# Designing an antibody Fv against a RelE/ParE family toxin

The chemical problem at this site is a mixed surface. Leucine, methionine and valine side chains lie among glutamates and glutamines on the target's helices, and a neighbouring loop presents an arginine next to an isoleucine. A binder has to cover the greasy parts while accommodating the polar groups beside them.

The target is a type II toxin-antitoxin system RelE/ParE family toxin from Gammaproteobacteria. Every structure and every effect on binding described here is computed, and none is measured.

Target sequence: MFENVRIRPEAELDLQDAYSYFEQCRIGLGADFMECVQIALAKISSDYQHYPLVYKSIRRILVRRFPYAVFFKKVNDIIIVFAVLHCARKTMTWRART

Starting Fv: VH: EVQLVESGGGLVQPKGSLKLSCAASGFTFSVYNMNWVRQAPGKGLEWVARIKNLLLSYVTYYADSVKDRFTISRDDSQSMLYLQMNNLKTEDTAMYYCVRGSFDYWGQGTSVTVSS VL: DIQMTQSPASLSASVGETVTITCRASGNVNGLVAWFQQKQGKSPQLLVYNANKLFDGVPSRFSGSGSGTQYSLKINSLQPEDFGSYYCQHNFGNPYTFGGGTKLEIK

Structure prediction before any mutation:
């Protein structure tokens, strides 16, 4: 399913934080968020080139239903996800991880 | 409708092994963390183990009382949760519940009796 | 590990009364406390999560409160269907732990 997608430790922490936040808002909302992220990852796995470059080799896909974005880059045959952040977060937050 | 159905309980001798299963339906299993909770006869609730979902790398956690003897696992393609129980002790005698990650839905339980 | 000390262990009350069950955490659990009801012979059911949020379908006579290390479940105007056992739980860190339970008996 996500054989060509690798989530870096920093992005895994982003996912844990968002999941916890949404579950604290309402039980089940964190699971909804994860489902929307899985859909986004499936899209970049199959067609990463469709999503525009936003800084150097970095591309972005929006997470449906949630004000979050997935930041990724292609390295050889692997898509590396290095941030999953609220759209209002400052650009430097994810650029510092490159 | 969310359903969690446990199976695989029974009578087993000390130092024996048993594998519990939980069949999940009515929700997207792969995005939920999952837990096992047990309740000894006439006693309170004890959390046993948790396994996180795929995006959180299936990380597992165990209560000290079962660590190194029990293994939690899942099969997202079949929507199944498992608990492999090895080196069983009489104090492992309990009703075992399959529980969805936010503790919002509980199965009906499967009974495990560890007795000579 | 954080332990949850629940009191009282048992409680008798009449229909229509208001009761309060308390739970003390051995360390700060930052409001990540849930309350469960277990009727005889049944699985536990979630009542309250995150200290004070009522789970869907739970009657409004149930309420939770607290912060830090002190938490309470309040049941206003007890009904006959409310008797059973009640458990608190923290889910702040590993391991998750439950309180010892409170058996509520209706007079």
């Amino acid at each position: 399913m996500f054989e060509n997608v690798r989530i870096r430790p920093e992005a895994e922490l982003d996912l844990q934080d968002a999941y916890s936040y949404f579950e604290q808002c309402r039980i089940g909302l964190g699971a909804d968020f994860m489902e929307c992220v899985q859909i986004a990852l499936a899209k970049i796995s199959s067609d990463y080139q469709h999503y525009p470059l936003v800084y150097k080799s970095i591309r972005r896909i929006l997470v449906r239903r949630f004000p979050y974005a997935v930041f990724f880059k292609k390295v050889n045959d692997i898509i590396i996800v290095f941030a999953v952040l609220h759209c209002a977060r400052k650009t430097m937050t994810w650029r510092a991880r490159t | 409708e969310v359903q969690l159905v446990e199976s695989g309980g029974g009578l087993v001798q000390p130092k024996g092994s048993l594998k519990l299963s939980c069949a999940a339906s009515g929700f997207t299993f792969s995005v939920y963390n999952m837990n096992w909770v047990r309740q000894a006869p006439g006693k309170g609730l004890e959390w046993v183990a948790r396994i996180k979902n795929l995006l959180l790398s299936y990380v597992t956690y165990y209560a000290d009382s079962v660590k190194d003897r029990f293994t939690i696992s899942r099969d997202d393609s079949q929507s199944m949760l498992y608990l492999q129980m090895n080196n069983l002790k009489t104090e492992d005698t309990a009703m075992y519940y399959c529980v969805r990650g936010s503790f919002d839905y509980w199965g009906q339980g499967t009974s495990v009796t560890v007795s000579s | 590990d954080i332990q949850m000390t629940q009191s009282p262990a048992s409680l008798s009350a009449s229909v229509g009364e208001t009761v309060t069950i308390t739970c003390r955490a051995s360390g700060n659990v930052n409001g990540l406390v849930a309350w469960f009801q277990q009727k005889q012979g049944k699985s536990p059911q979630l009542l309250v999560y995150n200290a004070n949020k009522l789970f869907d379908g739970v009657p409004s006579r149930f309420s939770g409160s607290g912060s830090g290390t002190q938490y309470s479940l309040k049941i206003n105007s007890l009904q006959p269907e409310d008797f059973g056992s009640y458990y608190c739980q923290h889910n702040f860190g590993n391991p998750y732990t439950f309180g010892g339970g409170t058996k509520l008996e209706i007079k």

Numbering runs sequentially along each chain and follows no antibody scheme. Binder residues carry the prefix VH or VL, and residues without a prefix belong to the target. Each mutant is compared with the parent sequence, meaning the best design up to that point.

## The heavy-chain loops and the target helices

VH Ser30His + VH Tyr32Gly is a much poorer predicted binder than the starting Fv. In the parent sequence, VH Ser30 only grazes Gln38, while VH Tyr32 rests against Ala31. The mutant has no reliable modelled pose, so its new contacts cannot be described. Glycine removes an aromatic ring and may loosen CDR-H1, but the bulkier histidine could also contribute.

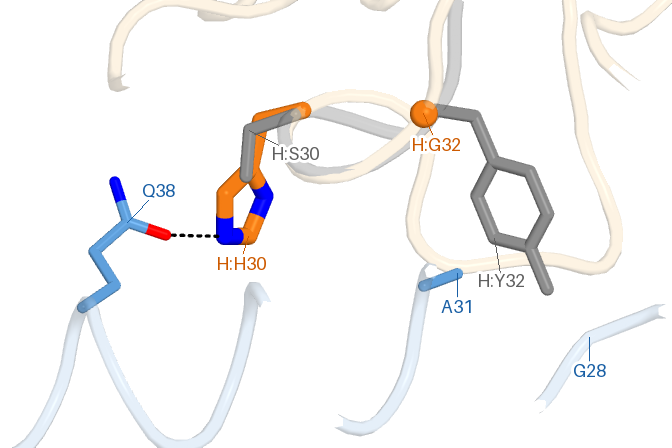
VH Ser30His + VH Tyr32Gly near Gly28, Ala31 and Gln38, with old side chains in gray, new ones in orange and target residues in blue. Here and below, any dashes link polar atoms that lie close in one sampled model; some don't hold up in repeat predictions, and the text doesn't count them.

VH Val31Asp + VH Leu54Gln is predicted to destabilize the complex severely. VH Val31 sits against Ala31, Met34 and Glu35, whereas VH Leu54 in CDR-H2 has no consistent partner. The mutant cannot be placed with confidence. A carboxylate next to methionine and glutamate is a plausible cause, although the two substitutions are not tested separately.

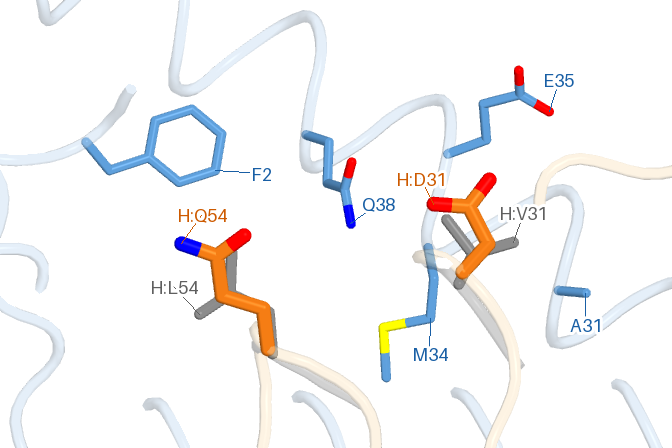
VH Val31Asp + VH Leu54Gln overlaid on the parent pose, with Phe2, Ala31, Met34, Glu35 and Gln38.

VH Ser30Asn alone leaves predicted binding about the same, and the parent sequence is retained. Asparagine brushes Gln38 just as lightly as serine does. This peripheral position seems to accept either small polar side chain.

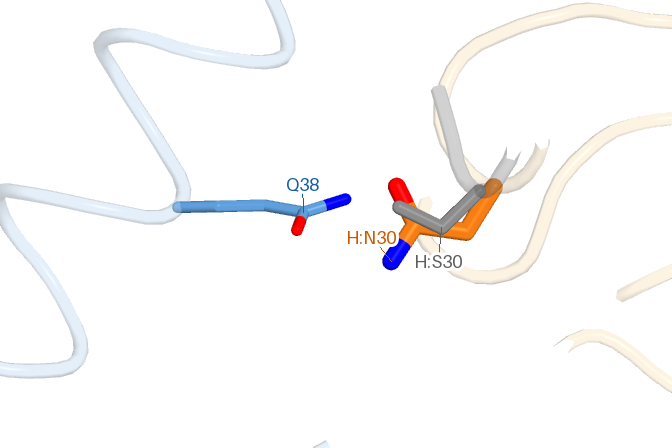
VH Ser30Asn beside Gln38.

For VH Leu55Asn + VH Asp104Ser, the predicted effect is strongly negative. VH Leu55 in CDR-H2 nestles against Met34, Val37 and Gln38, and VH Asp104 in CDR-H3 lies against Ile27. No dependable pose remains after the change. Asparagine is similar in size to leucine but would make a poor cover for a nonpolar patch. That may explain the loss, though the CDR-H3 substitution alters a separate contact at the same time.

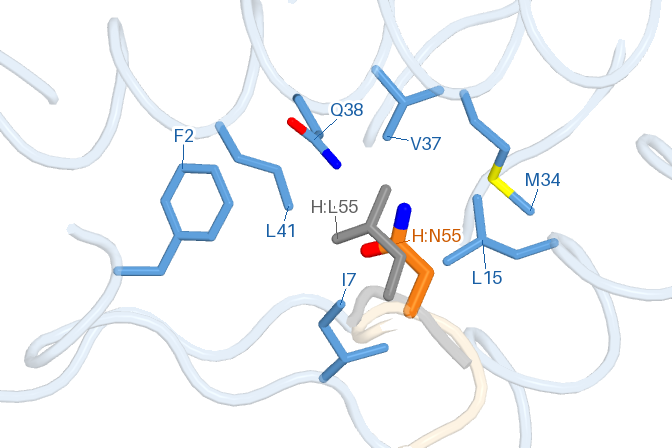
VH Leu55Asn overlaid on the parent pose, among target residues including Met34, Val37, Gln38 and Leu41.

## CDR-H2 at Leu15, Gln16 and Met34

VH Asn53Ser + VH Leu56Lys is expected to hurt considerably. VH Asn53 makes only glancing contact with Met34, but VH Leu56 fits against Leu15, Gln16 and Met34. The mutant's placement is uncertain. Bringing a charged amine into this largely hydrophobic spot is the likelier problem, but the pair does not isolate it.

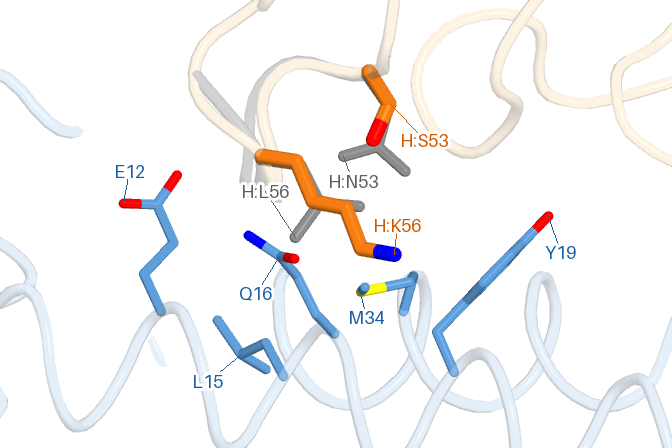
VH Asn53Ser + VH Leu56Lys overlaid on the parent pose, with Glu12, Leu15, Gln16, Tyr19 and Met34.

VH Leu56Glu is a far poorer predicted binder. The leucine's three-way contact gives way to an unreliable pose, this time from a single substitution. A carboxylate would be costly to shield from water between Leu15 and Met34, and nearby Glu12 may repel it.

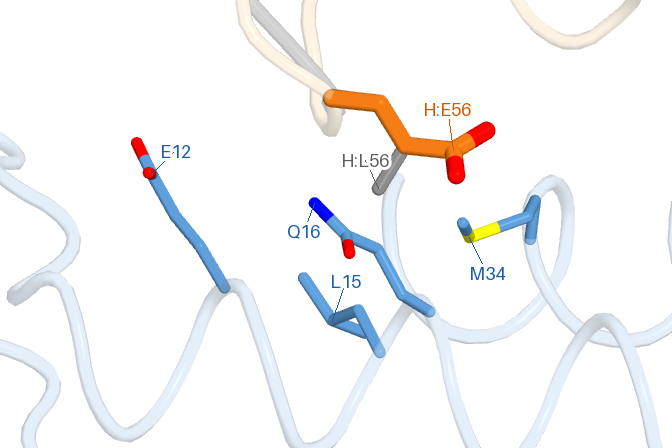
VH Leu56Glu with Glu12, Leu15, Gln16 and Met34.

The predicted effect of VH Leu56Tyr is also strongly negative, with no trustworthy model of the complex. Tyrosine is uncharged and offers plenty of nonpolar surface, so charge alone cannot account for the sensitivity of this position. Its long, flat ring and hydroxyl probably do not suit the space that the branched leucine occupies.

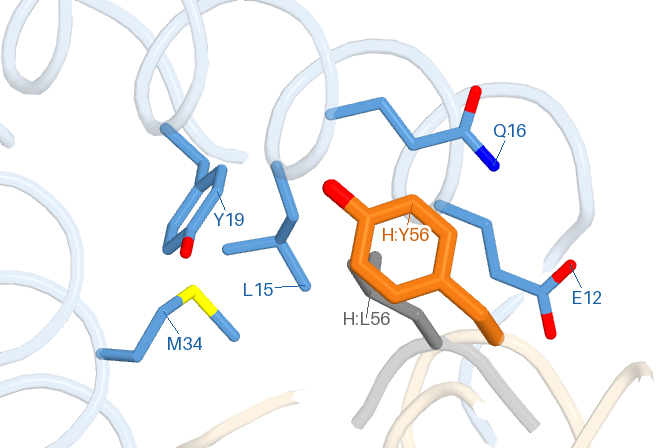
VH Leu56Tyr with Glu12, Leu15, Gln16, Tyr19 and Met34.

## Around Met34, Glu35 and the light chain

VH Val31Thr + VL Phe55Ser has an essentially neutral predicted effect and is not carried forward. Threonine has nearly the shape of valine and keeps the contacts with Ala31, Met34 and Glu35. In CDR-L2, serine gives up the phenylalanine's contact with Ile27, and VL Leu32 also loses touch with Gln24. These light-chain contacts appear dispensable here, unless a gain from the threonine masks their loss.

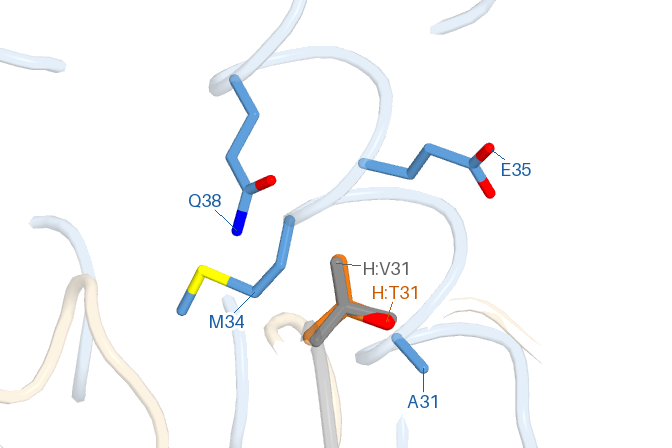
VH Val31Thr with Ala31, Met34, Glu35 and Gln38.

VH Leu56Asn is predicted to destabilize the complex greatly, and its binding geometry is left unresolved. Asparagine is neutral and close to leucine in size, yet it would present an amide to Leu15 and Met34. Taken with the glutamate and tyrosine mutants, this suggests that the position needs both aliphatic character and a suitable shape.

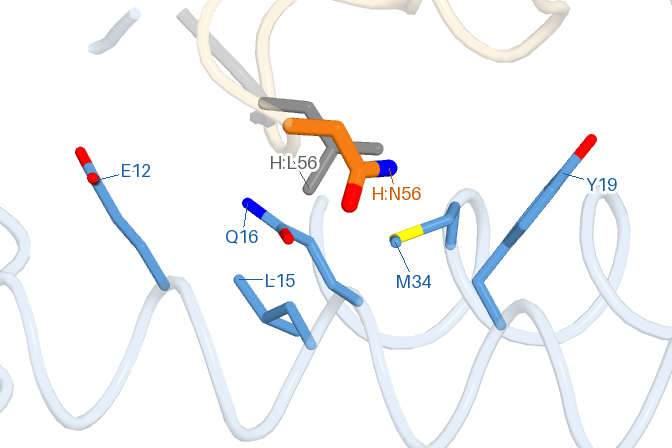
VH Leu56Asn with Glu12, Leu15, Gln16, Tyr19 and Met34.

VH Thr28Lys is a far better predicted binder and becomes the parent sequence. The threonine in CDR-H1 both touches Glu35 and hydrogen-bonds to it. Lysine stays against Glu35 but loses the hydrogen bond, so the contacts alone do not explain the gain. A positive charge near the glutamate may be favorable, although no salt bridge appears in the model.

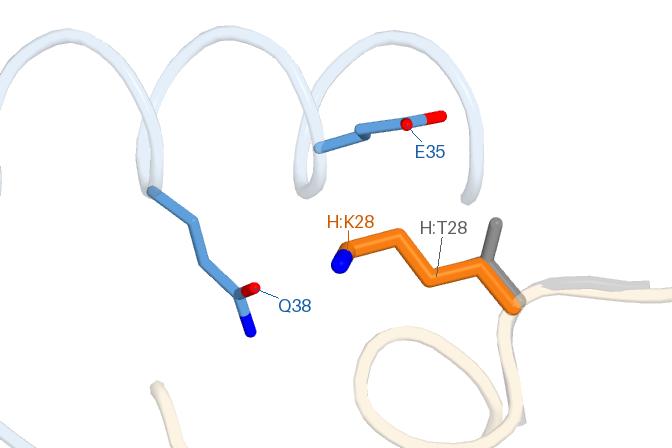
VH Thr28Lys beside Glu35 and Gln38.

On this new background, VL Lys53Asn makes no appreciable difference to predicted binding, and the lysine stays. Both side chains merely skim Gln24 and Cys25 from CDR-L2. The charge at this edge of the interface seems to matter little.

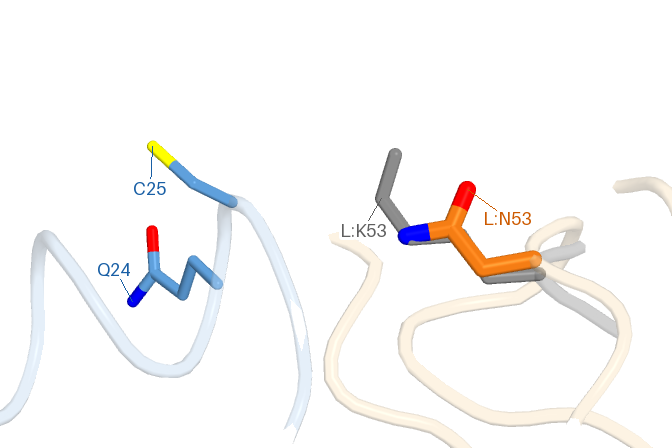
VL Lys53Asn beside Gln24 and Cys25.

## The Ile27 loop and CDR-H1

VH Ser102Gly + VL Tyr49Glu is expected to hurt badly. In the current parent sequence, both residues press against Ile27, and VL Tyr49, a framework residue, also hydrogen-bonds to its backbone. The mutant yields no convincing pose. Glutamate replaces an aromatic surface with a charge, and glycine may make CDR-H3 more flexible. Either could disturb the hold on the target loop.

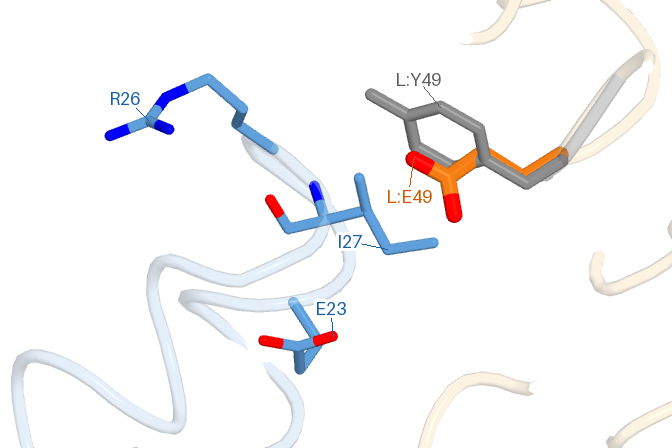
VL Tyr49Glu overlaid on the parent pose, with Glu23, Arg26 and Ile27.

With VH Lys28Gly, the predicted effect is sharply negative. Glycine has no side chain to lay against Glu35, and the complex is no longer modelled with confidence. The order at this position is lysine, then threonine, then glycine. This is consistent with a need to reach Glu35, preferably with a positive charge, though added backbone freedom may also count against glycine.

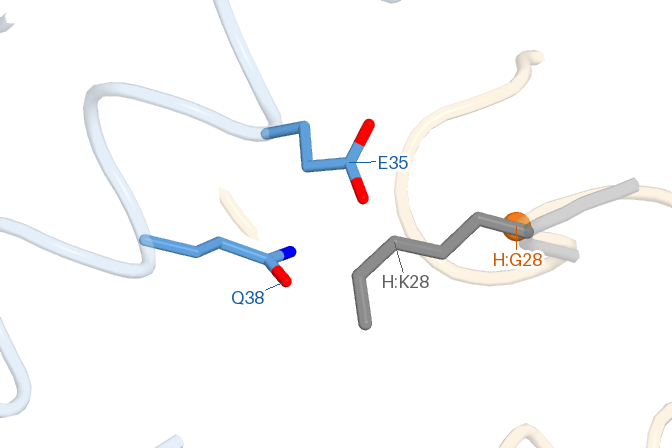
VH Lys28Gly beside Glu35 and Gln38.

VH Val31Ile + VH Ser102Gly gives a much poorer predicted binder, again without a reliable pose. Isoleucine adds a carbon where valine already meets Ala31, Met34 and Glu35, and glycine removes a side chain from beside Ile27. Both mutants containing VH Ser102Gly fare badly, which casts suspicion on it. It is never tested alone, however, so crowding by isoleucine remains possible.

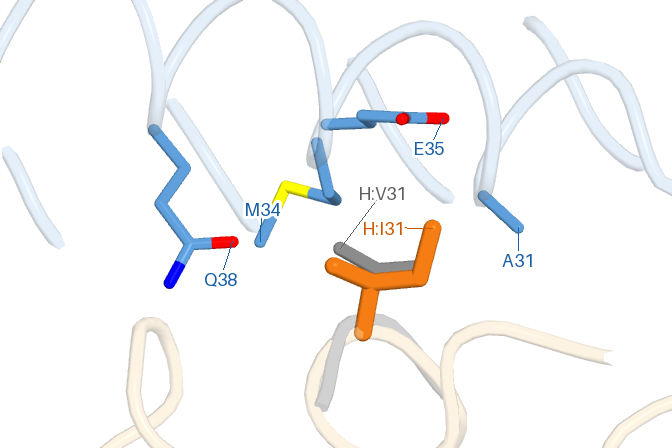
VH Val31Ile with Ala31, Met34, Glu35 and Gln38.

VH Asn33His + VL Leu32Arg is predicted to stabilize the complex and replaces the parent sequence. VH Asn33 hardly reaches Tyr19, whereas histidine settles against it. In CDR-L1, the leucine's contact with Gln24 dwindles to a light touch with arginine, and elsewhere VH Leu56 loses contact with Leu15. The new pairing of two rings is an attractive explanation, but neither substitution can be credited separately.

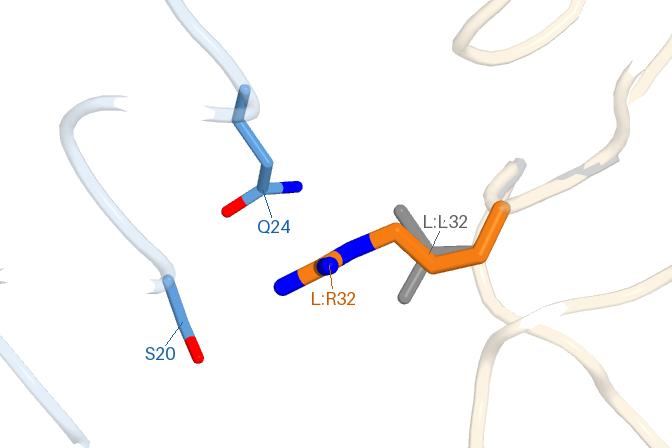
VL Leu32Arg near Ser20 and Gln24.

## The resulting interface

The best design carries VH Thr28Lys + VH Asn33His + VL Leu32Arg. It is a far better predicted binder than the starting Fv, and its interface is modelled with confidence.

Final Fv: VH: EVQLVESGGGLVQPKGSLKLSCAASGFKFSVYHMNWVRQAPGKGLEWVARIKNLLLSYVTYYADSVKDRFTISRDDSQSMLYLQMNNLKTEDTAMYYCVRGSFDYWGQGTSVTVSS VL: DIQMTQSPASLSASVGETVTITCRASGNVNGRVAWFQQKQGKSPQLLVYNANKLFDGVPSRFSGSGSGTQYSLKINSLQPEDFGSYYCQHNFGNPYTFGGGTKLEIK

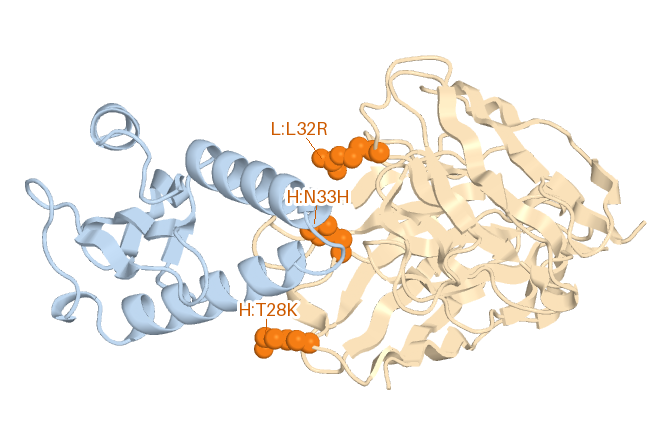
The final complex, with the target in pale blue, the binder in pale orange and side chains that differ from the start as orange spheres.

The predictions favor aliphatic side chains over the helical patch around Met34. The clearest case is leucine at VH 56, with leucine at VH 55 supported less directly. VH 31 accommodates the compact, branched valine or threonine. Beside this patch, the preferred design has lysine at VH 28 against Glu35, tyrosine at VH 32 against Ala31, and histidine at VH 33 against Tyr19, accompanied by arginine at VL 32.

At the target loop, the predictions favor keeping VH Ser102, VH Asp104 and VL Tyr49 around Ile27, although the evidence comes from paired substitutions. Polar groups complete the modelled interface: VH Lys52 hydrogen-bonds to Gln16, VH Ser57 to Glu12, VH Ser102 to Glu23, and VL Asn50 to the backbone of Glu23 and Gln24. VH 30, VL 53 and VL 55 appear to tolerate the small polar replacements tried.

The changes to avoid, by these predictions, are charged, amide or bulky aromatic side chains at VH 56 and glycine at VH 28. Glycine at VH 32 or VH 102, asparagine at VH 55, and acidic residues at VH 31 or VL 49 also call for caution, since each appears only in double mutants with much poorer predicted binding.